# Redesigning a minibinder for YdjP

The target is the bacterial AB hydrolase superfamily protein YdjP.

Target sequence: MDVYIERNGSGEPILFVHGAGGSSEYWYYQREYLKKHMEVLTIDLPGHGRSVGDGCKSIEEFREAVRETLKKLGVGKCYMAGHSMGGAIAMSFALTYPDLLKGIVLICTGARLRALPAILDGVMKDKEATIRMIIDYAFSHKTPKELKEKGFRDMMRSKAETIYDDFTACNRFDAMGPLKAIQVPSLIICGKDDLLTPPKYSEYLHGMISNSRLILIENAGHMVMLEKPEEVNNTILPFVAEIEKAHGAP

Starting minibinder: MPRLTREYEVPLLRRNENGKRLYAEVFEFEDSRGNIMYLVHVLDDADEIEDFLLLTREQFEEFVREARR

Structure prediction before any mutation:
């Protein structure tokens, strides 16, 4: 399985993992800023963007594809940041391969990502209308129309079957029980206006993951990394820097 | 742009696997096409999240019927 990863910059590696129906393009602002400070990897998950082949139908399948890709690239211990479905992948990775992680960043996600029945019912029947609905709920009402339209166009590039399979994988994901076993340092970020994975979900993650911090970002929704990129970047970089400083201390 | 029009709670008659009572927080939104969509958080009696749903009117009506059986 050939999985596309774009690598930029140098230093400590961080892998960014997109959500349902997305691609590595969702991380443009993080890549352009963070590549000045660290090695930034952005993945196109199986079946997305430039990645060849069929997608996956479970978070575990995505996790194993990520694991194999990092192994082939010779990437050792790294940070992993995941948005929504990508957050589920990061949590599953932290539970299965904690020794491969320096820390995780969980962005607009939750311990359960139950599939939205309206999305599963609609995406194969009317992809455009279903994606429009997703975008309407994914962005804060305070977010400029132009960014919302870009988000719509970006998701329209994904096949309806891929989007359906992604939300099916999300529906099957349940980390409510094992969540407290996550020991890697964890940064939890959520937009206060997120209607798809509301702040209450991130508060739950923070309550269950003992080594974690919670940051709620004003005037941003589910697509917080696009809506408030500077705030997201300025939260991620200090988190990494603090872990790296502690790693070098006696 | 979805607009919040109503917010309320619905007690549910079923219990989770641990025997805890469940309830739903319901947020009604008018979507960009004028339809009412239902954002539903299912919680237990300690306010822990059990489920998160986004439903059409027909799906929400079925959810309420099943929850009150």
């Amino acid at each position: 399985m050939d999985v596309y990863i774009e690598r930029n910059g140098s230093g400590e590696p961080i892998l960014f993992v997109h959500g349902a129906g997305g691609s590595s393009e969702y991380w443009y602002y993080q890549r352009e800023y963070l590549k000045k400070h660290m090695e930034v990897l952005t993945i196109d998950l199986p079946g997305h963007g430039r990645s060849v082949g069929d997608g996956c139908k479970s978070i575990e399948e995505f996790r194993e594809a990520v694991r194999e890709t990092l192994k082939k690239l010779g990437v050792g211990k790294c940070y992993m940041a995941g948005h929504s479905m990508g957050g589920a992948i990061a949590m599953s990775f932290a539970l299965t391969y904690p020794d491969l992680l320096k820390g995780i960043v969980l962005i607009c996600t939750g311990a359960r990502l139950r599939a939205l029945p309206a999305i599963l019912d609609g995406v194969m029947k009317d992809k455009e209308a279903t994606i429009r609905m997703i975008i309407d709920y994914a962005f804060s009402h305070k977010t400029p129309k132009e960014l919302k339209e870009k988000g719509f166009r970006d998701m329209m590039r994904s096949k309806a079957e891929t989007i359906y399979d992604d939300f099916t994988a999300c529906n099957r994901f349940d980390a409510m029980g094992p969540l407290k076993a996550i020991q890697v340092p964890s940064l939890i970020i959520c937009g206060k206006d997120d209607l798809l994975t509301p702040p209450k979900y991130s508060e739950y993650l923070h309550g269950m993951i003992s080594n974690s911090r919670l940051i709620l970002i004003e005037n941003a929704g589910h697509m917080v990394m696009l809506e408030k990129p500077e705030e997201v970047n300025n939260t991620i970089l200090p988190f990494v820097a603090e872990i790296e400083k502690a790693h070098g201390a006696p | 742009m979805p607009r919040l029009t109503r917010e309320y709670e619905v007690p549910l008659l079923r219990r989770n696997e641990n025997g805890k009572r469940l309830y739903a927080e319901v947020f009604e939104f008018e979507d960009s096409r004028g339809n009412i969509m239902y954002l539903v958080h299912v919680l237990d009696d300690a306010d822990e999240i059990e489920d998160f749903l986004l439903l059409t009117r027909e799906q929400f009506e079925e959810f309420v019927r099943e929850a009150r059986r």

All structures and binding changes described here are a computational model's predictions, not experimental observations.

## 1. A46I and E48Q

Does the binder gain or lose affinity with the loop substitutions A46I and E48Q?

Result: It gains a great deal of predicted affinity.

A46 has no steady contact, whereas the larger I46 rests against target Y204. E48 only grazes that tyrosine, but neutral Q48 nestles against target M176, Y201 and Y204. This largely nonpolar patch plausibly prefers the new pair, though the whole binder shifts and neither substitution is tested alone. This mutant becomes the working design.

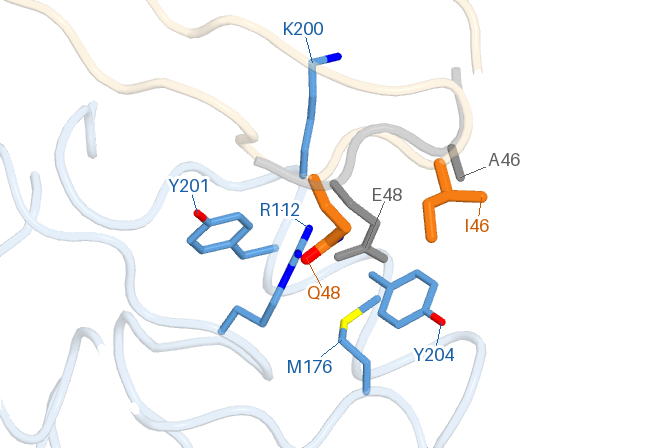
A46I and E48Q near target M176, Y201 and Y204, with the old binder overlaid on the new pose (old side chains gray, new orange, target blue). Throughout, dashed lines are the polar contacts of just the one model drawn; only those that persist from model to model count as bonds in the text.

## 2. L39V and I49D

Briefly, what do L39V and I49D do to binding?

Result: They greatly impair predicted binding.

In binder strand 3, the shorter V39 keeps target Y137 but loses L195. In the loop, D49 gives up I49's contact with target P198 and forms hydrogen bonds to R112, R114 and Y201. These may not repay the lost nonpolar packing. Neither substitution is kept.

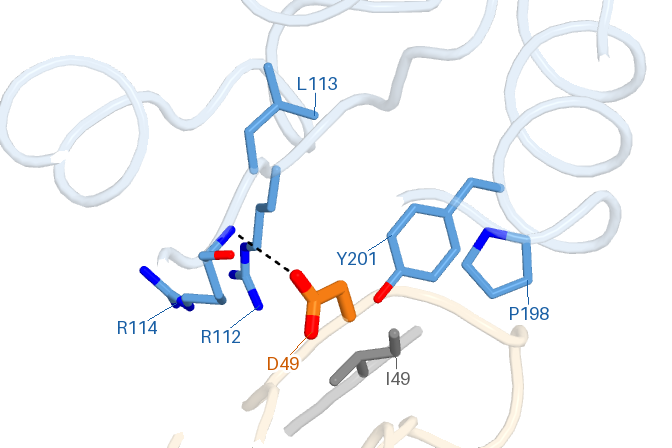
I49D among target R112, R114, P198 and Y201.

## 3. Y23E, D47Q and I49H

In which direction, if any, do Y23E, D47Q and I49H move binding?

Result: Sharply downward, the model predicts.

In binder strand 2, Y23E removes a faint contact with target K200, which loop position 47 still touches. H49 hydrogen-bonds to target Y201 but loses P198, again suggesting that a polar residue replaces isoleucine poorly here. The working design stands.

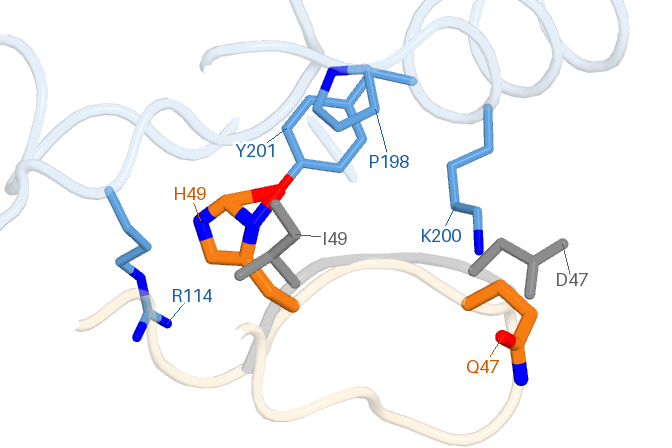
I49H and D47Q beside target P198, K200 and Y201.

## 4. F27G, Q48L and E50L

Is the mutant with F27G, Q48L and E50L worse at binding than the working design?

Result: Yes, it is predicted to be far worse.

The model cannot place this mutant reliably, so its contacts are unknown. Glycine removes the ring that meets target L195 and may destabilize binder strand 2, but the two leucines could also contribute. All three are dropped.

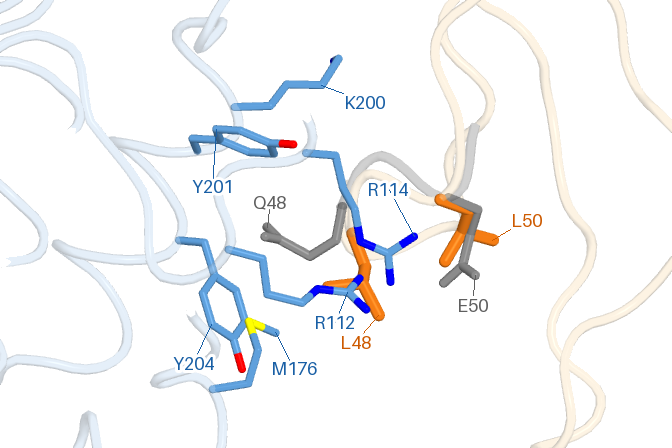
Q48L and E50L overlaid on the earlier design's pose, near target R112, R114, M176 and Y204.

## 5. L4I, E25P and Q48H

Do L4I, E25P and Q48H make a stronger or weaker binder?

Result: Weaker, by prediction.

In binder strand 1, L4I trades target H141 for L195. E25P removes a salt bridge to target K200 and puts proline, a poor strand former, in strand 2. H48 hydrogen-bonds to target Y204 but loses Y201. Any of these could matter, and none is kept.

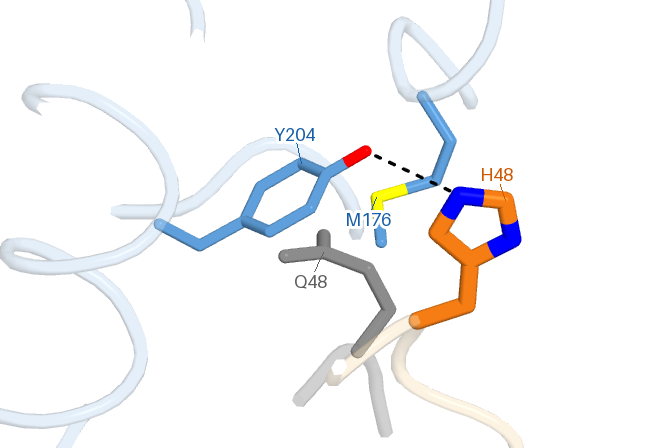
Q48H beside target M176 and Y204, with the old binder overlaid on the new pose.

## 6. L4I and F27V

Is affinity gained or lost when L4I is paired with F27V?

Result: Predicted affinity is lost.

Binder I4 and V27 both touch target L195, but valine offers less surface than phenylalanine. As in mutant 5, binder F29 loses target L195 and binder L54 loses target M133, hinting that the shared L4I disturbs packing. The pair is discarded.

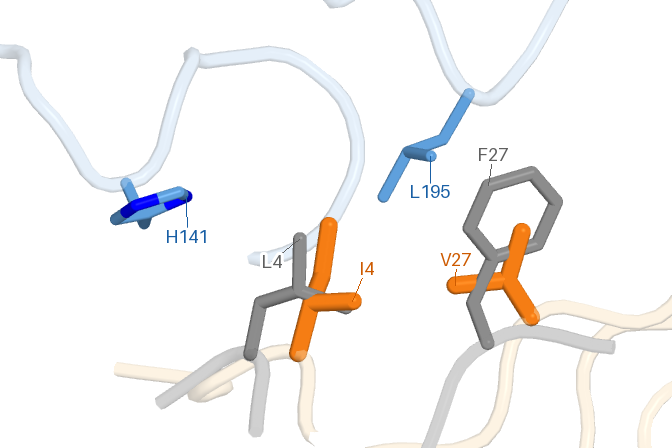
F27V and L4I near target H141 and L195.

## 7. Q48Y and E50M

What do Q48Y and E50M mean for binding?

Result: They impair it in the model.

Binder Y48 keeps glutamine's partners and adds hydrogen bonds to the target backbone at A111 and R112. In strand 4, M50 bonds through its backbone to target R114, which E50 only brushes. These richer contacts do not explain the loss, and the working design stays.

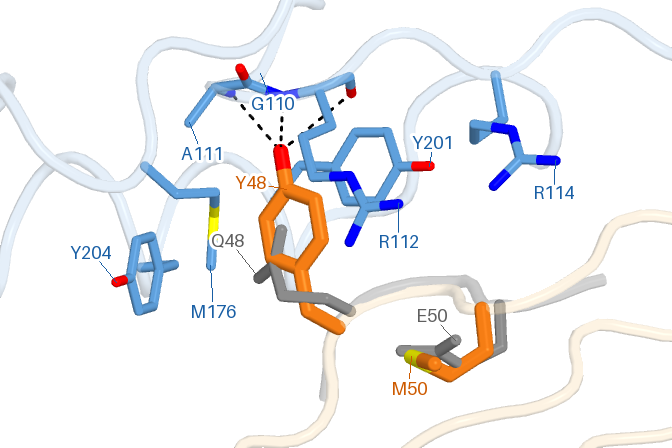
Q48Y and E50M among target A111, R112, R114, M176 and Y204.

## 8. E50V and F52Y

Which way, if either, does binding move with E50V and F52Y?

Result: Neither way; predicted binding is about the same.

In binder strand 4, V50 gives up only glancing contacts. Y52 lies against target L116 and L196 as phenylalanine does, and adds a hydrogen bond to the L195 backbone. That bond may merely offset the cost of taking a hydroxyl out of water. Neither is carried forward.

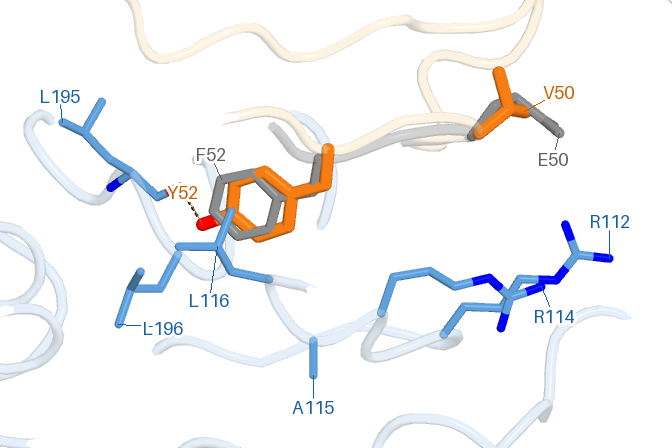
F52Y and E50V near target R114, L116, L195 and L196.

## 9. D44E and L53Y

Does the mutant carrying D44E and L53Y bind worse than the working design?

Result: Yes, far worse in the prediction.

In binder strand 3, D44 has no steady partner, while the longer E44 forms a salt bridge with target R112. Position 53, in strand 4, skims target L116 before and after. The contacts leave this large loss unexplained, and both substitutions are dropped.

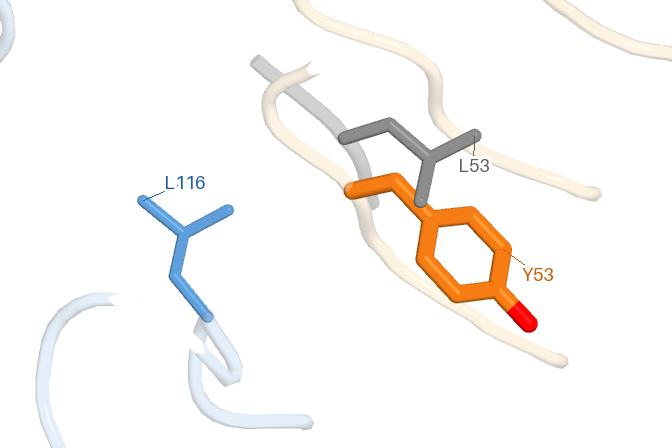
L53Y beside target L116.

## 10. L43W, Q48R and I49L

Is the binder stronger or weaker with L43W, Q48R and I49L?

Result: It is expected to be weaker.

In binder strand 3, W43 keeps target K200 and adds Y201. In the loop, L49 trades target P198 for R112 and R114. Binder R48 forms a salt bridge with target D174, but leaves Y201 and Y204 and approaches R112, where like charges may repel. The working design is unchanged.

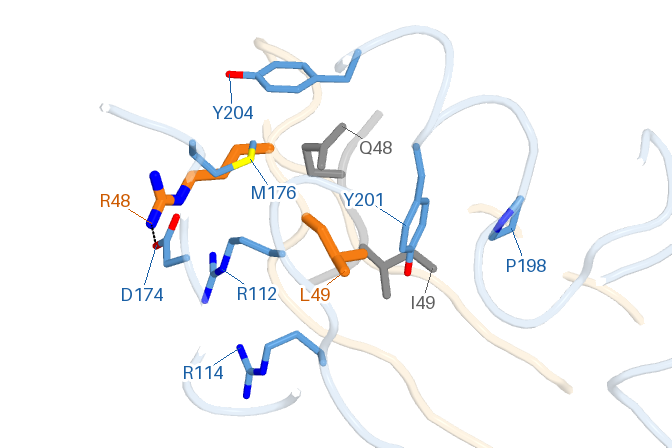
I49L and Q48R among target R112, R114, D174 and Y201.

## 11. R3I and I49V

Do R3I and I49V bring a gain or a loss of affinity?

Result: A predicted gain.

Binder position 3, in strand 1, has no steady contact either way. V49 keeps target Y201, leaves P198, and settles against M176 and R112, hydrogen-bonding to the arginine through its own backbone. D49 and L49 make that bond too, so valine's compact nonpolar fit seems a likelier explanation, although R3I may contribute. Both join the working design.

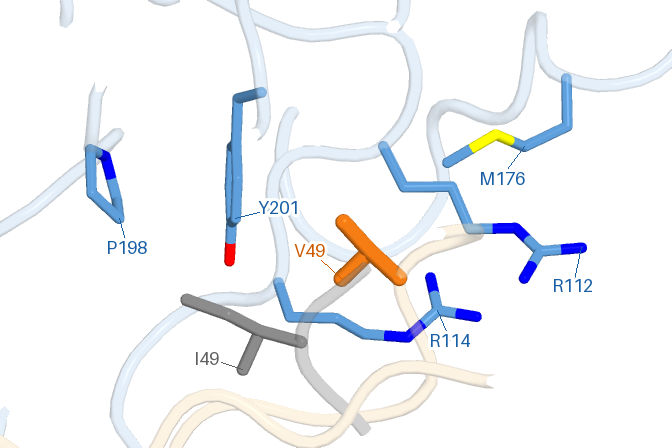
I49V among target R112, M176, P198 and Y201.

## 12. M1Q and H41R

In short, how do M1Q and H41R affect binding?

Result: They impair computed binding.

At the binder's tip, Q1 loses methionine's contact with target H141 and hydrogen-bonds to D136 and K148. In strand 3, R41 preserves histidine's hydrogen bonds to target L195 and Y201 but loses L196. A compact ring may fit better than a flexible, charged chain. Neither substitution is retained.

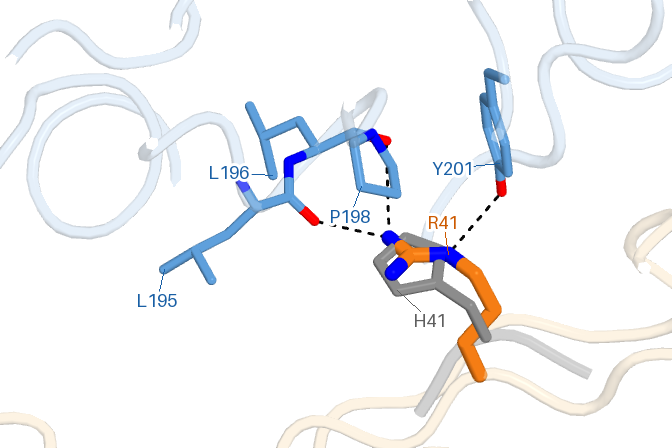
H41R beside target L195, L196, P198 and Y201.

## 13. P2I, F27Y and L54I

In what direction, if any, do P2I, F27Y and L54I take binding?

Result: Steeply downward, according to the model.

Binder I2 and Y27 keep their predecessors' partners. In strand 4, I54 holds target L116 and Y137 but loses M133, and binder M1, F29 and H41 also shed contacts. Looser packing overall may be responsible, though no single substitution can be blamed. The mutant is set aside.

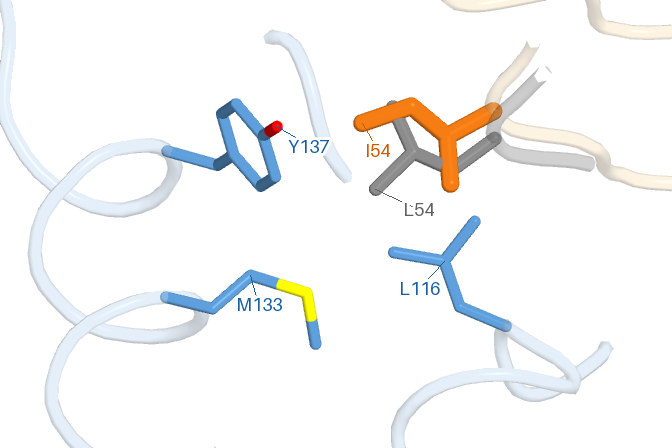
L54I near target L116, M133 and Y137.

## 14. F29V and F52M

Is binding worse with F29V and F52M than in the working design?

Result: No, the two are predicted to be comparable.

In binder strand 2, V29 keeps target Y137 and loses L195. Binder M52 keeps target L116 and L196 and loses R114. Both positions apparently manage with nonpolar side chains that lack a ring. The working design stays as it is.

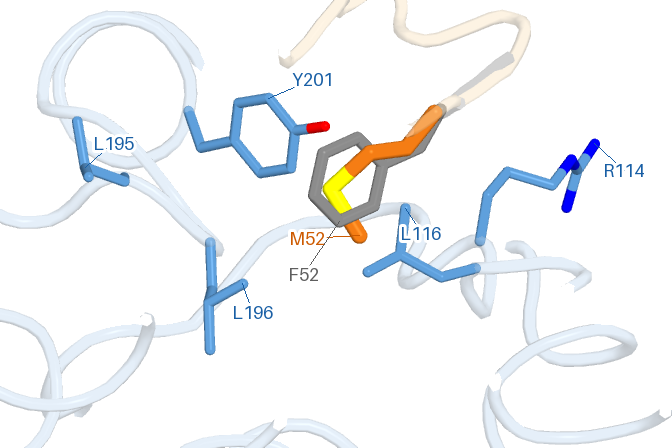
F52M among target R114, L116 and L196.

## 15. P2V, F29V and E50D

Do P2V, F29V and E50D give a stronger or weaker binder?

Result: Stronger, the model predicts.

Binder V2 lies against target D136 and Y137 as proline does, V29 again keeps only Y137, and D50 retains the backbone hydrogen bond to target R114. Elsewhere, binder S32 gains a hydrogen bond to target D136. That may help, but the contacts do not single out a cause. All three enter the working design.

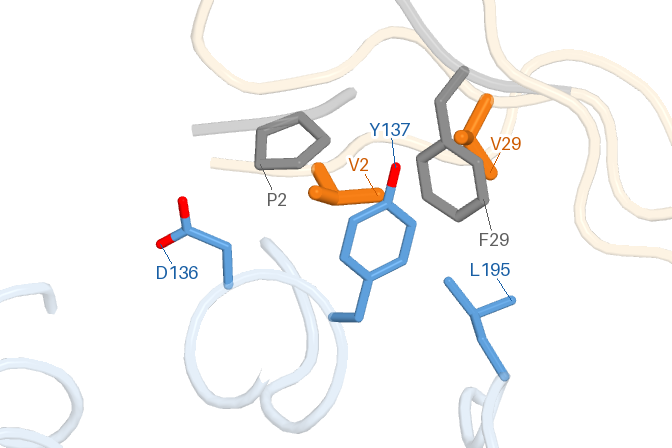
P2V and F29V near target D136, Y137 and L195.

## 16. Q48N and L54F

Does the binder gain or lose affinity with Q48N and L54F?

Result: It loses predicted affinity.

Binder N48 still meets target M176 and Y204, and binder F54 still meets target L116 and Y137. However, binder S32 loses its bond to target D136, and binder L53 leaves target P117. The shorter amide or the bulkier ring may nudge the binder out of place. Neither is kept.

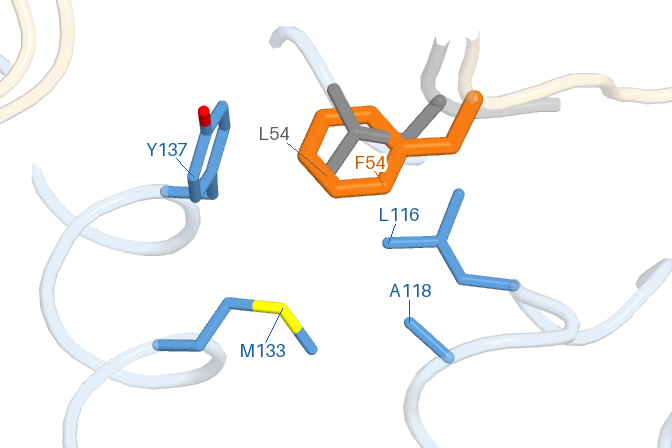
L54F beside target L116, M133 and Y137.

## What YdjP wants from a binder

The best design overall is mutant 15, which carries P2V, R3I, F29V, A46I, E48Q, I49V and E50D. It is predicted to bind far better than the start, with a confidently modelled interface.

Final sequence: MVILTREYEVPLLRRNENGKRLYAEVFEVEDSRGNIMYLVHVLDDIDQVDDFLLLTREQFEEFVREARR

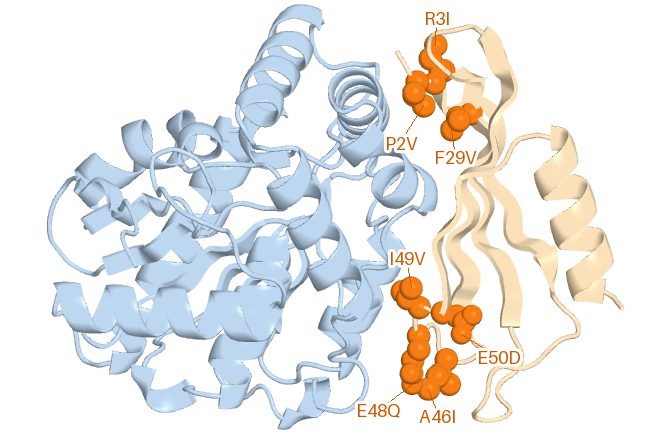
The final complex, with the target pale blue, the binder pale orange and side chains that differ from the start as orange spheres.

The predictions favor a nonpolar sheet face, with binder F27, V29, L39, F52 and L54 covering target L116, Y137, L195, L196 and P198. Positions 29 and 52 tolerate some variety, while every mutant altering 27, 39 or 54 fares worse. Binder H41 supplies hydrogen bonds to target L195 and Y201, and binder E9 and Y23 offer polar partners to target K200.

In the binder's loop, the predictions favor neutral glutamine at 48, against target M176 and Y204, and a small branched nonpolar residue at 49. The backbones of 49 and 50 engage target R112 and R114.

Because the substitutions come in groups, the cautions are inferences: avoid glycine or proline in strand 2, arginine at 41 or 48, and polar side chains at 49. Extra hydrogen bonds or salt bridges do not reliably improve predicted binding, especially when they come at the cost of nonpolar packing.